Tuning an antibody against a bacterial 2Fe-2S ferredoxin

The target, a bacterial 2Fe-2S ferredoxin: MAKVTYITPSGNEVVVEDAIGNLMEIAREYDVEGIEGACSGCCSCATCHVRVKAEWLDKTGRATEAEQDLIDLESGTDERSRLSCQIEMSDELDGLVVEVAPF

The starting antibody Fv: VH: QVQLQQSGPELVKPGVSVKISCKASGYTFTKYVMYWVKQRPGQGLEWIGWIFPLKGIIKYNEKFKGKATLTADTSSSTASMQLSSLTSEDSAVYFCARDDDIQLGYWGQGTSVTVSS VL: DIVLTQSPASLAVSLGQRATISCRASESVYGNGNDMLNWYQQKPGQPPKLLIYRGSNLASGIPARFSGSGSRTDFTLTINPVEADDVATYYCQQILLGRLTFGSGTKLEIK

Predicted starting complex, target first:
């Protein structure tokens, strides 16, 4: 199974060893600070923003145009910004590190 | 219990603006996206836009950009929509609605807007 | 935007029979492991009421004679058996990546 690490807005790390599902679902299961999921996992809103660590960008891919439209509704975004609901954990992403965007 | 109480019916003349309010209670207002939906008499449902009060993030249906303006007042737990430059095409019932952990399970009672000369 | 095409526009069904309503999306509504397609019932003078969420899940308090099926672009709402209380207009609705669209609606009547 694959491991993911969330770096919270306060600087703490939440490590999930056997992560299954998308990054938002996992973050909500482990009560990760800063991922609200106000649409209850429907991924229809900009409430699950994370930044993918630079060394992982090639493996996660980049936001689609539709995803980017939601990301662009927030300030302080850059090329590392993704909606956590759009990244599915897989064995190829074992060891993934993401930073949770502050509010 | 979650409640969305909308402001009362409006009868207005063409060319003016109207503001519809949606007062939320029974939940943490800032943590949920509020959606706005239009329904003309005898016709279907049309999404206008949504607002996320915690961050002040707003998304409009392109059709309603320039027509609708969404705001939220966190101190009063009230979402509002202003409709500008009213025409007969704006005569409709307008709903606010909130996600209930499934989809749009909580709806306001609707606000009727009638634009007449 | 994803266009939802409902058929038929209106439907007359005898009490106790099956009603079937179709919703076709112009592109897949699958996202985040789910088909993001919901069904609503609306009676005159009332707001819409959620019946089915995410393709096939029955909403709380909704009778089991309502069911949803289908995936990706082709979805069906089934009412079996139809009862007098089911006279209403039915809408499919999708919400994928922050964009909502509704079907044009299907009016159900008892014949």
């Amino acid at each position: 199974m694959a491991k993911v690490t969330y770096i919270t807005p306060s600087g703490n790390e939440v490590v999930v060893e056997d992560a299954i599902g998308n990054l938002m679902e996992i973050a909500r299961e482990y009560d990760v600070e800063g991922i609200e999921g106000a649409c209850s996992g429907c991924c229809s809103c900009a409430t699950c923003h994370v930044r993918v660590k630079a060394e992982w960008l090639d493996k996660t891919g980049r936001a689609t145009e539709a995803e980017q439209d939601l990301i662009d509704l927030e300030s302080g975004t850059d090329e590392r910004s993704r909606l956590s609901c759009q990244i599915e954990m897989s064995d190829e992403l074992d060891g993934l590190v993401v930073e949770v965007a502050p509010f | 219990q979650v409640q969305l109480q909308q402001s009362g019916p409006e009868l207005v003349k063409p060319g003016v603006s109207v503001k519809i309010s949606c007062k939320a209670s029974g939940y943490t207002f800032t943590k949920y996206v509020m959606y706005w939906v239009k329904q003309r008499p005898g016709q279907g449902l049309e999404w206008i836009g949504w607002i996320f009060p915690l961050k002040g993030i707003i998304k409009y249906n392109e059709k309603f950009k320039g027509k609708a303006t969404l705001t939220a007042d966190t101190s009063s737990s009230t979402a509002s929509m202003q409709l500008s430059s009213l025409t007969s095409e704006d005569s409709a019932v307008y709903f606010c609605a909130r996600d209930d952990d499934i989809q749009l399970g909580y709806w306001g009672q609707g606000t009727s807007v009638t634009v007449s000369s | 935007d994803i266009v939802l095409t409902q058929s038929p526009a209106s439907l007359a069904v005898s009490l106790g029979q099956r009603a079937t309503i179709s919703c076709r999306a112009s592109e897949s509504v699958y996202g985040n492991g789910n088909d993001m397609l919901n069904w609503y019932q609306q009676k005159p003078g009332q707001p819409p009421k959620l019946l089915i969420y995410r393709g096939s899940n029955l909403a709380s308090g909704i009778p089991a004679r309502f069911s949803g099926s289908g995936s990706r672009t082709d979805f069906t709402l089934t009412i079996n058996p139809v009862e007098a209380d089911d006279v209403a207009t039915y809408y499919c609705q999708q919400i994928l990546l922050g964009r909502l669209t509704f079907g044009s609606g299907t009016k159900l009547e008892i014949k």

The site centres on the target's cysteine-rich loop, G37 to T47, flanked by helices bearing E25 and R28, and A66 to L73. At the start, heavy-chain H:W50 and H:F52 lie against the loop, while the light chain reaches N22 through L:N32 and the A66 to L73 helix through L:L97 and L:R99.

H: and L: mark the antibody chains, each numbered sequentially, and unprefixed residues are the target's. Each candidate is built on the baseline, the best design so far. All structures and binding outcomes here are predicted, not measured.

1. What does L:N32->G do in CDR-L1? Result: predicted affinity is higher. The asparagine hydrogen-bonds to N22 and the G41 backbone, whereas glycine holds only N22, through its own backbone. L:R54 trades its bond to S40 for a salt bridge with E25, and L:N34 gains a hydrogen bond to E25. Glycine's flexibility may let the loop settle toward that acid. This becomes the baseline.

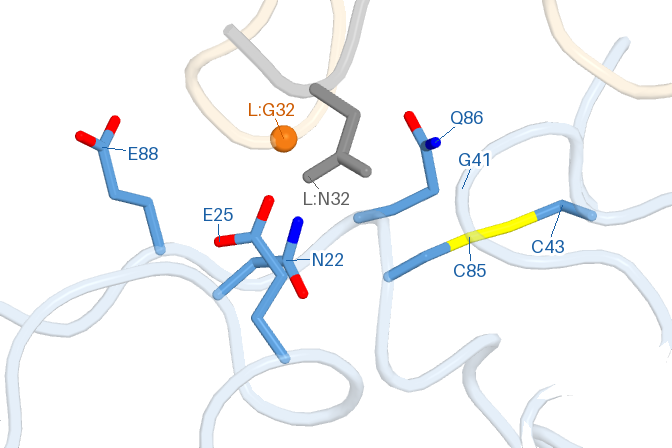
L:N32->G near N22, E25 and G41, with the old side chain gray, the new one orange and target residues blue. Only one of the repeated predictions is pictured each time, with dashes for its possible hydrogen bonds; the text counts only contacts that most of the models share.

2. What about H:F52->L, L:Y30->W and L:G33->A together? Result: the trio is predicted to diminish binding. The CDR-H2 phenylalanine rests against C45 and T47, but leucine only grazes T47. In CDR-L1, tryptophan finds no lasting partner, alanine makes only faint contact, and both new links to E25 vanish. Either chain could be responsible.

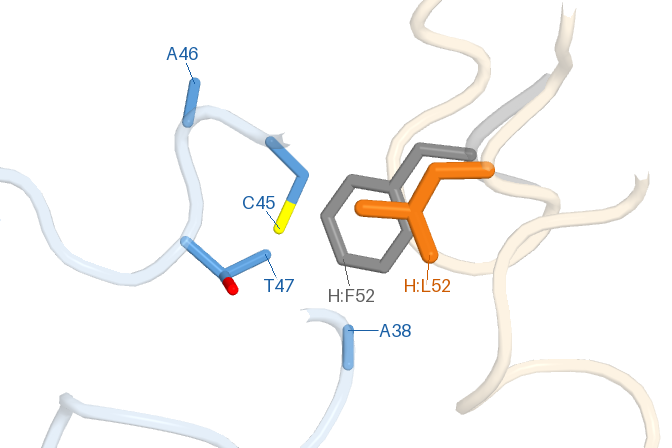
H:F52->L beside A38, C45 and T47.

3. How does L:N34->Y fare? Result: predicted affinity is about the same. Tyrosine keeps the hydrogen bond to E25 and lays its ring against that residue, while L:G33 and L:R54 gain bonds to E88 and S40. The extra contacts bring no evident benefit, and the baseline keeps asparagine.

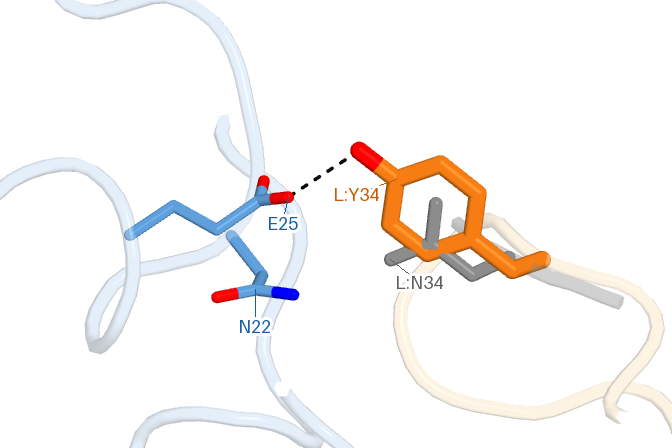
L:N34->Y with N22 and E25.

4. What happens with H:K59->D, H:D99->W and L:R54->P? Result: predicted affinity falls. The new aspartate sits closer against L73, and the CDR-H3 tryptophan meets C42 instead of C39. Proline cannot replace arginine's salt bridge to E25, and L:N34 lets go of E25 too. That is a plausible cost, though no change is tested alone.

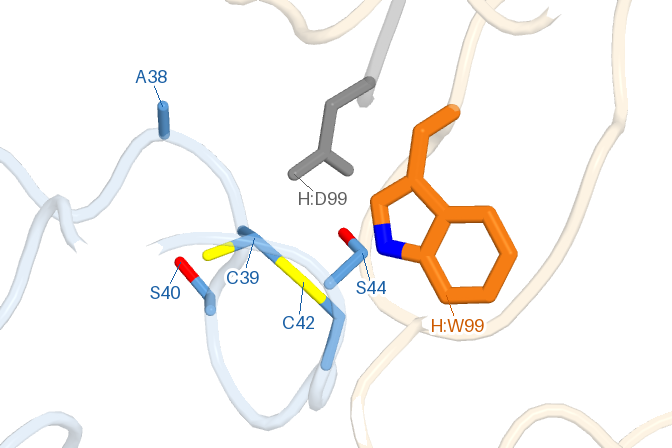
H:D99->W near C39, S40 and C42.

5. What comes of H:D101->L in CDR-H3? Result: modelled binding is essentially unchanged. Aspartate forms a salt bridge with R28 and a backbone hydrogen bond to S40. Leucine loses both but still leans on R28, so nonpolar contact may compensate, or the bridge may be worth little. The change is not kept.

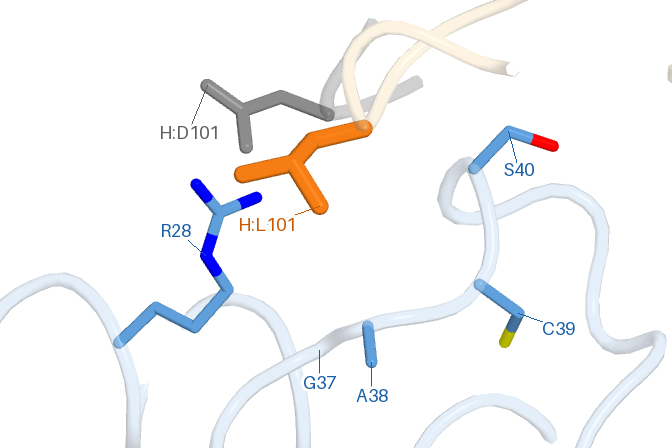
H:D101->L with R28 and S40.

6. And H:L54->D, in CDR-H2? Result: predicted affinity holds roughly level. Leucine lies against F103, the target's last residue, while aspartate has no stable contact. H:K55 also leaves F103, which suggests this hydrophobic edge contributes little. The baseline stands.

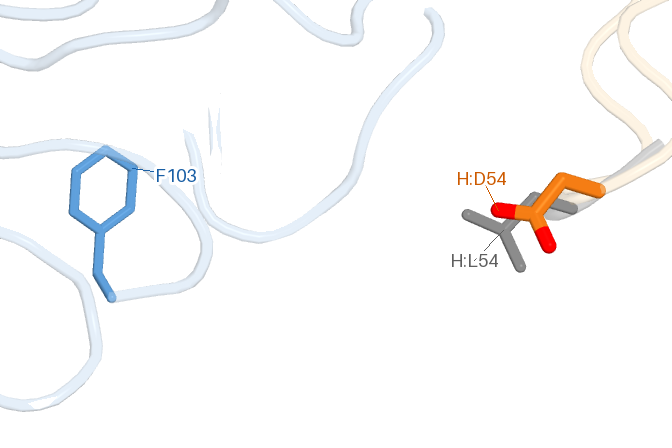
H:L54->D beside F103.

7. How do H:K31->V, H:I102->S and L:Y30->N combine? Result: they are predicted to boost binding. In CDR-H1, lysine's salt bridge to E36 gives way to a hydrogen bond from the valine backbone to S40. Neighbouring H:Y32 settles against S40, and H:D99 moves from C39 to C42. The new serine just brushes C43, and the asparagine has no regular partner. A closer fit to the loop may outweigh the losses, which include the L:R54 bridge to E25, but no single change can claim the credit. All three enter the baseline.

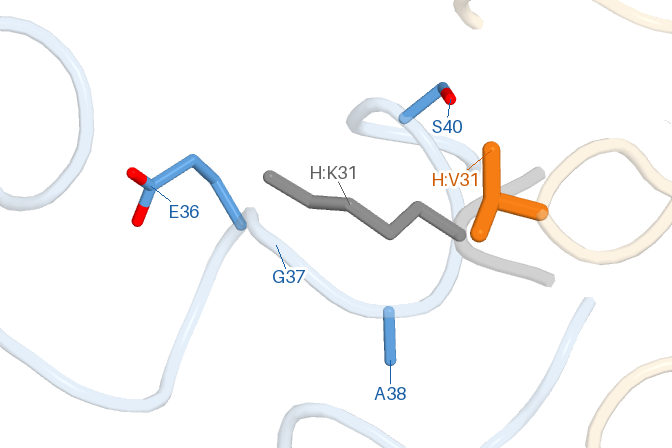
H:K31->V near E36 and S40.

8. What follows from H:L54->I, L:L96->Y and L:R99->Y? Result: predicted affinity is much lower. Isoleucine loosens the contact with F103, and tyrosine at L:96 skims Q86 just as leucine does. At L:99, the salt bridge to D69 disappears with nothing in its place. Since losing F103 contact is tolerated in candidate 6, that bridge is the likelier cause, although H:Y32 and H:D99 also lose their hold on the loop.

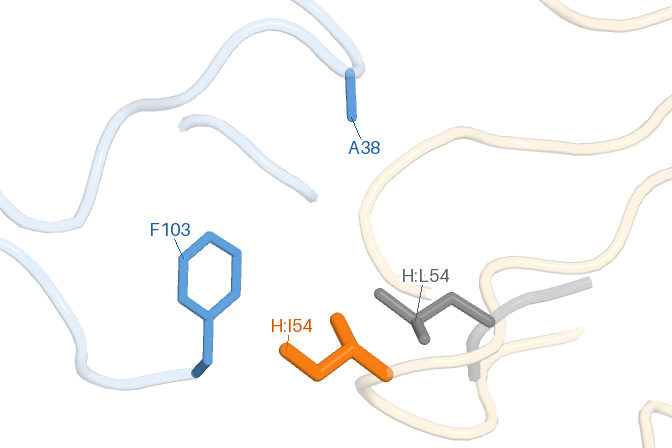
H:L54->I with A38 and F103.

9. Where do H:F52->L, H:K55->F and L:G98->S lead? Result: the set is predicted to weaken binding. H:F52 covers A38, C39, C45 and T47, a patch that leucine hardly reaches. The new ring at H:55 meets A38, T47 and F103 but gives up lysine's salt bridge to E74. Serine adds a hydrogen bond to the S44 backbone, yet the gains apparently fail to offset the losses.

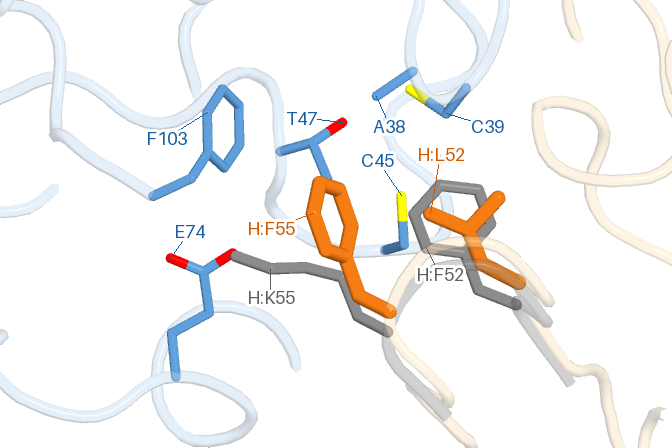
H:K55->F and H:F52->L among A38, C45, T47, E74 and F103.

10. What if H:F52->T, H:L54->Y and L:G32->A are made at once? Result: predicted affinity drops sharply. The changes remove the ring over the cysteine-rich loop, add bulk beside F103 and restrict the glycine that bonds to N22. The complex cannot be modelled reliably, so there are no new contacts to explain the drop.

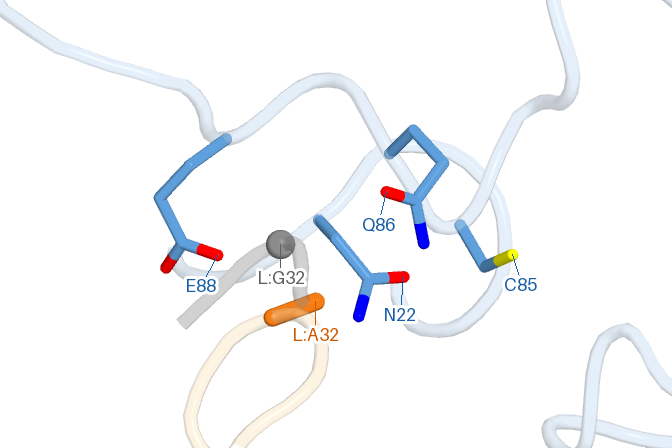
L:G32->A near N22, Q86 and E88.

11. How about H:D99->G, L:G33->F and L:L96->F? Result: these are predicted to diminish binding greatly. Glycine loses aspartate's contact with C42, and L:96 remains at the fringe of Q86. Phenylalanine at L:33 presses against M24, E25 and G41, but the antibody shifts, breaking the H:D101 bridge to R28 and the L:N34 bond to E25. The ring may win its contacts by displacing the rest.

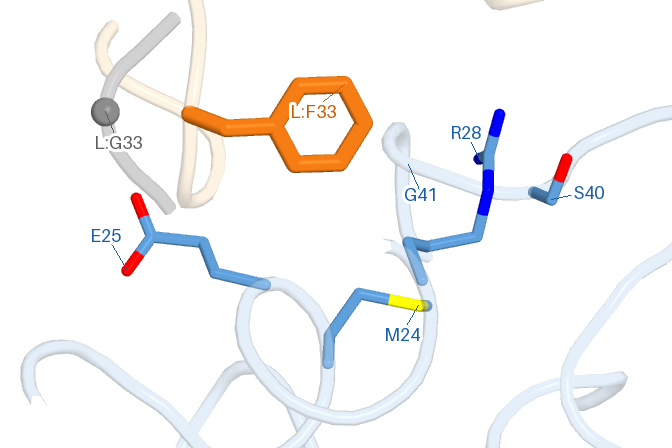
L:G33->F near M24, E25 and G41, with the old binder laid onto the new pose.

12. What is the effect of H:L54->S, L:G32->S and L:G98->W? Result: predicted affinity is far lower. No trustworthy bound arrangement emerges. In the baseline, these positions face F103, N22 and the S44/L70 surface, respectively. Tryptophan may be too large where the CDR-L3 glycine sits, but that is only an inference.

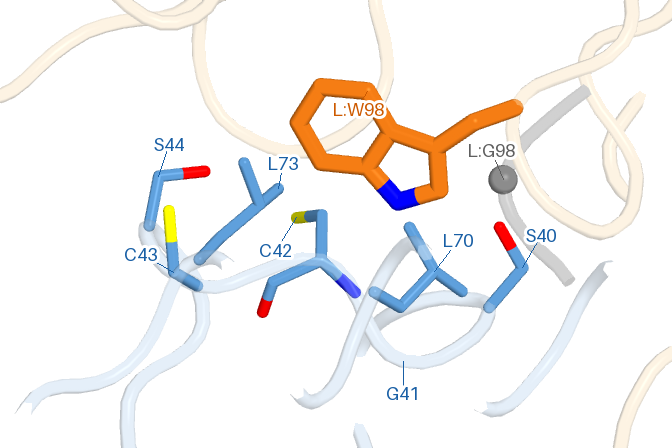
L:G98->W near C42, S44, L70 and L73.

13. What does H:F52->V do alone? Result: predicted affinity is lower. Of the patch beneath phenylalanine, valine reaches only C45, and lightly. H:Y32 and H:D99 also slip off S40 and C42. A broad ring seems to span this surface as smaller side chains cannot, consistent with the leucine and threonine candidates.

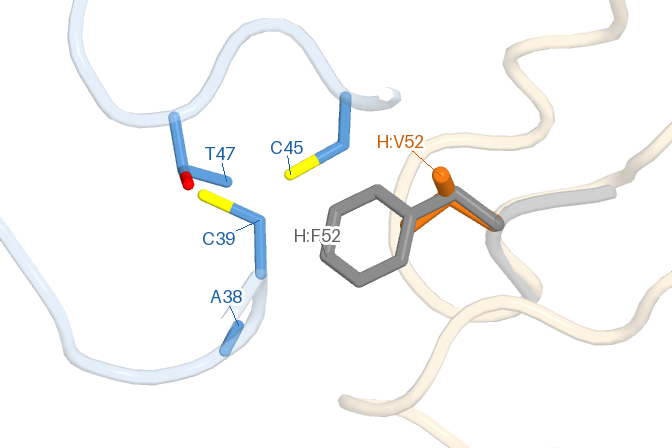
H:F52->V with A38, C39, C45 and T47.

14. How does L:N34->Y behave on the present baseline? Result: this time it is predicted to reduce binding. As in candidate 3, tyrosine bonds to and rests against E25, and L:G33 gains a bond to E88. The contacts do not explain the decline, but a neutral change evidently need not stay neutral in a new background.

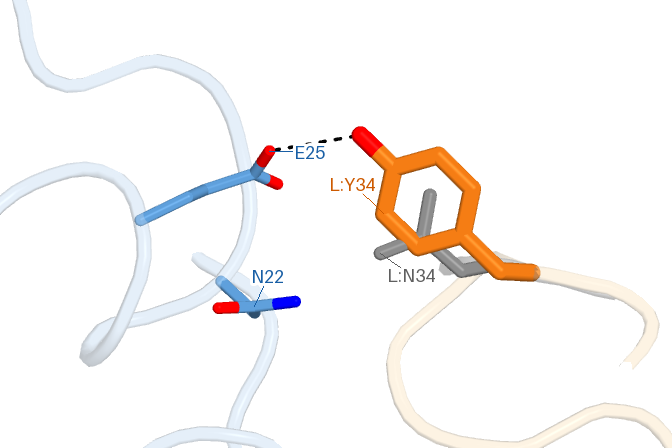
L:N34->Y beside N22 and E25.

15. What about a charge there, L:N34->K? Result: predicted affinity goes down. Lysine turns the hydrogen bond with E25 into a salt bridge, and CDR-H3 gains contacts with S40 and C42, while H:Y32 leaves S40. With tyrosine also failing to help, longer side chains may offer nothing that compact asparagine does not already supply.

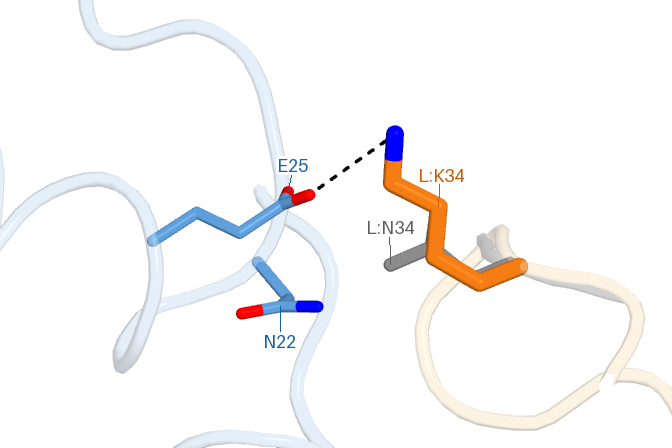
L:N34->K with N22 and E25.

16. How do H:Y32->W, H:I58->V and L:G98->I fare? Result: a large loss of binding is predicted. Beforehand, H:Y32 lies against S40, H:I58 grazes L73 and L:G98 sits near S44 and L70. Afterward, the antibody's placement is too uncertain to read. Crowding at H:32 or L:98 is possible, but neither is isolated.

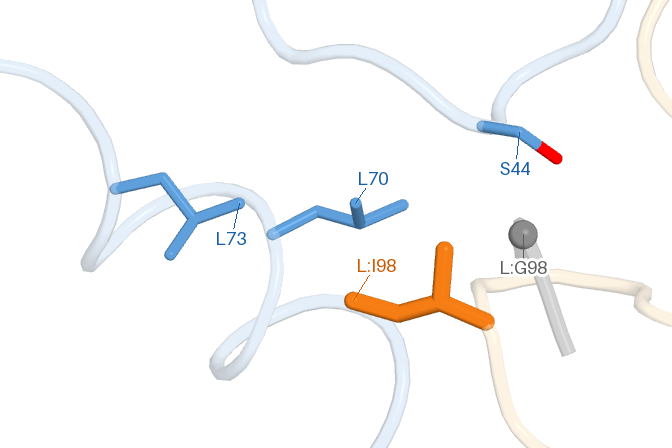
L:G98->I near S44, L70 and L73.

17. What does H:D99->G do by itself? Result: it is predicted to diminish binding. The C42 contact goes, H:Y32 leaves S40, and H:V33 and H:W50 leave C45. New hydrogen bonds from H:S102 and L:G98 to the loop's backbone do not make up for it. Aspartate may help seat the neighbouring heavy-chain residues.

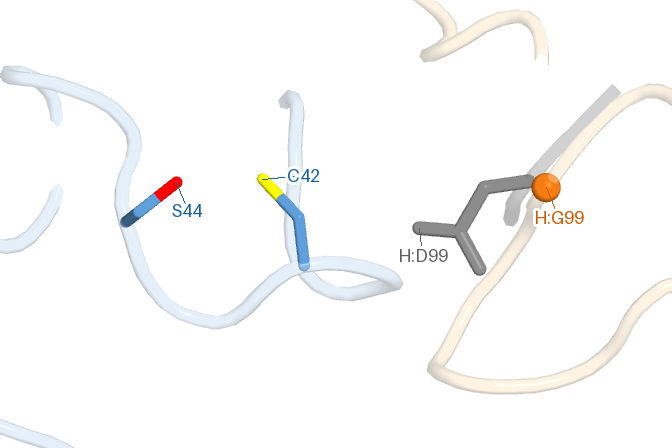
H:D99->G with C42 and S44.

18. And H:V31->F? Result: predicted affinity is lower. Valine's backbone bond to S40 is replaced by glancing contact with C39 and S40, and H:Y32 again comes away from S40. The ring probably keeps CDR-H1 from approaching as closely.

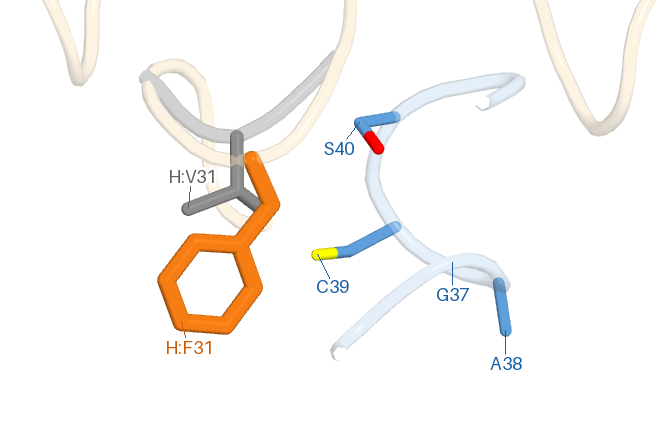
H:V31->F near C39 and S40.

The best design overall is candidate 7, carrying L:N32->G, H:K31->V, H:I102->S and L:Y30->N. Its predicted affinity is higher than the start's, and its modelled interface is moderately confident.

The final sequences: VH: QVQLQQSGPELVKPGVSVKISCKASGYTFTVYVMYWVKQRPGQGLEWIGWIFPLKGIIKYNEKFKGKATLTADTSSSTASMQLSSLTSEDSAVYFCARDDDSQLGYWGQGTSVTVSS VL: DIVLTQSPASLAVSLGQRATISCRASESVNGGGNDMLNWYQQKPGQPPKLLIYRGSNLASGIPARFSGSGSRTDFTLTINPVEADDVATYYCQQILLGRLTFGSGTKLEIK

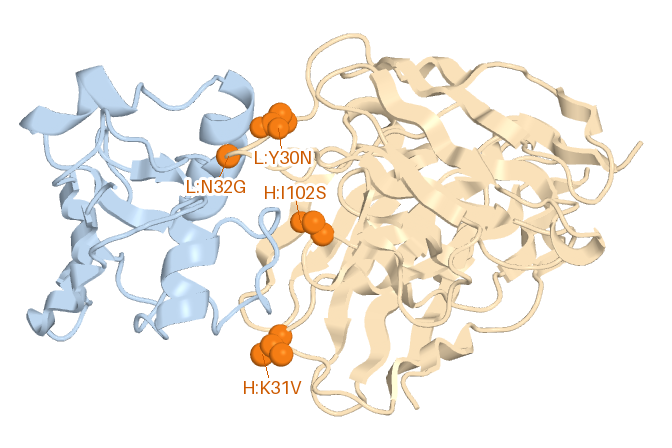
The final complex, with the target pale blue, the binder pale orange and side chains that differ from the start as orange spheres.

What does this target want? The predictions favor a close fit around its cysteine-rich loop. That means an aromatic ring at H:52 over A38, C39, C45 and T47, aspartate at H:99 against C42, and compact valine at H:31 with H:Y32 beside S40. H:W50, H:Y35 and L:L97 also carry the modelled interface, though none is varied here.

Around the rim, the predictions favor glycine at L:32 near N22 and asparagine at L:34 facing E25. Positive charges at L:99 and H:55, opposite D69 and E74, look worth keeping, on the weaker evidence of combined changes. H:54 and H:101 each tolerate a very different side chain on the earlier baseline.

They disfavor shrinking H:52 or H:99, enlarging H:31 and, less certainly, adding bulk at L:33 or L:98. A new contact is often no gain in predicted affinity, especially when the heavy chain loosens its hold on the loop.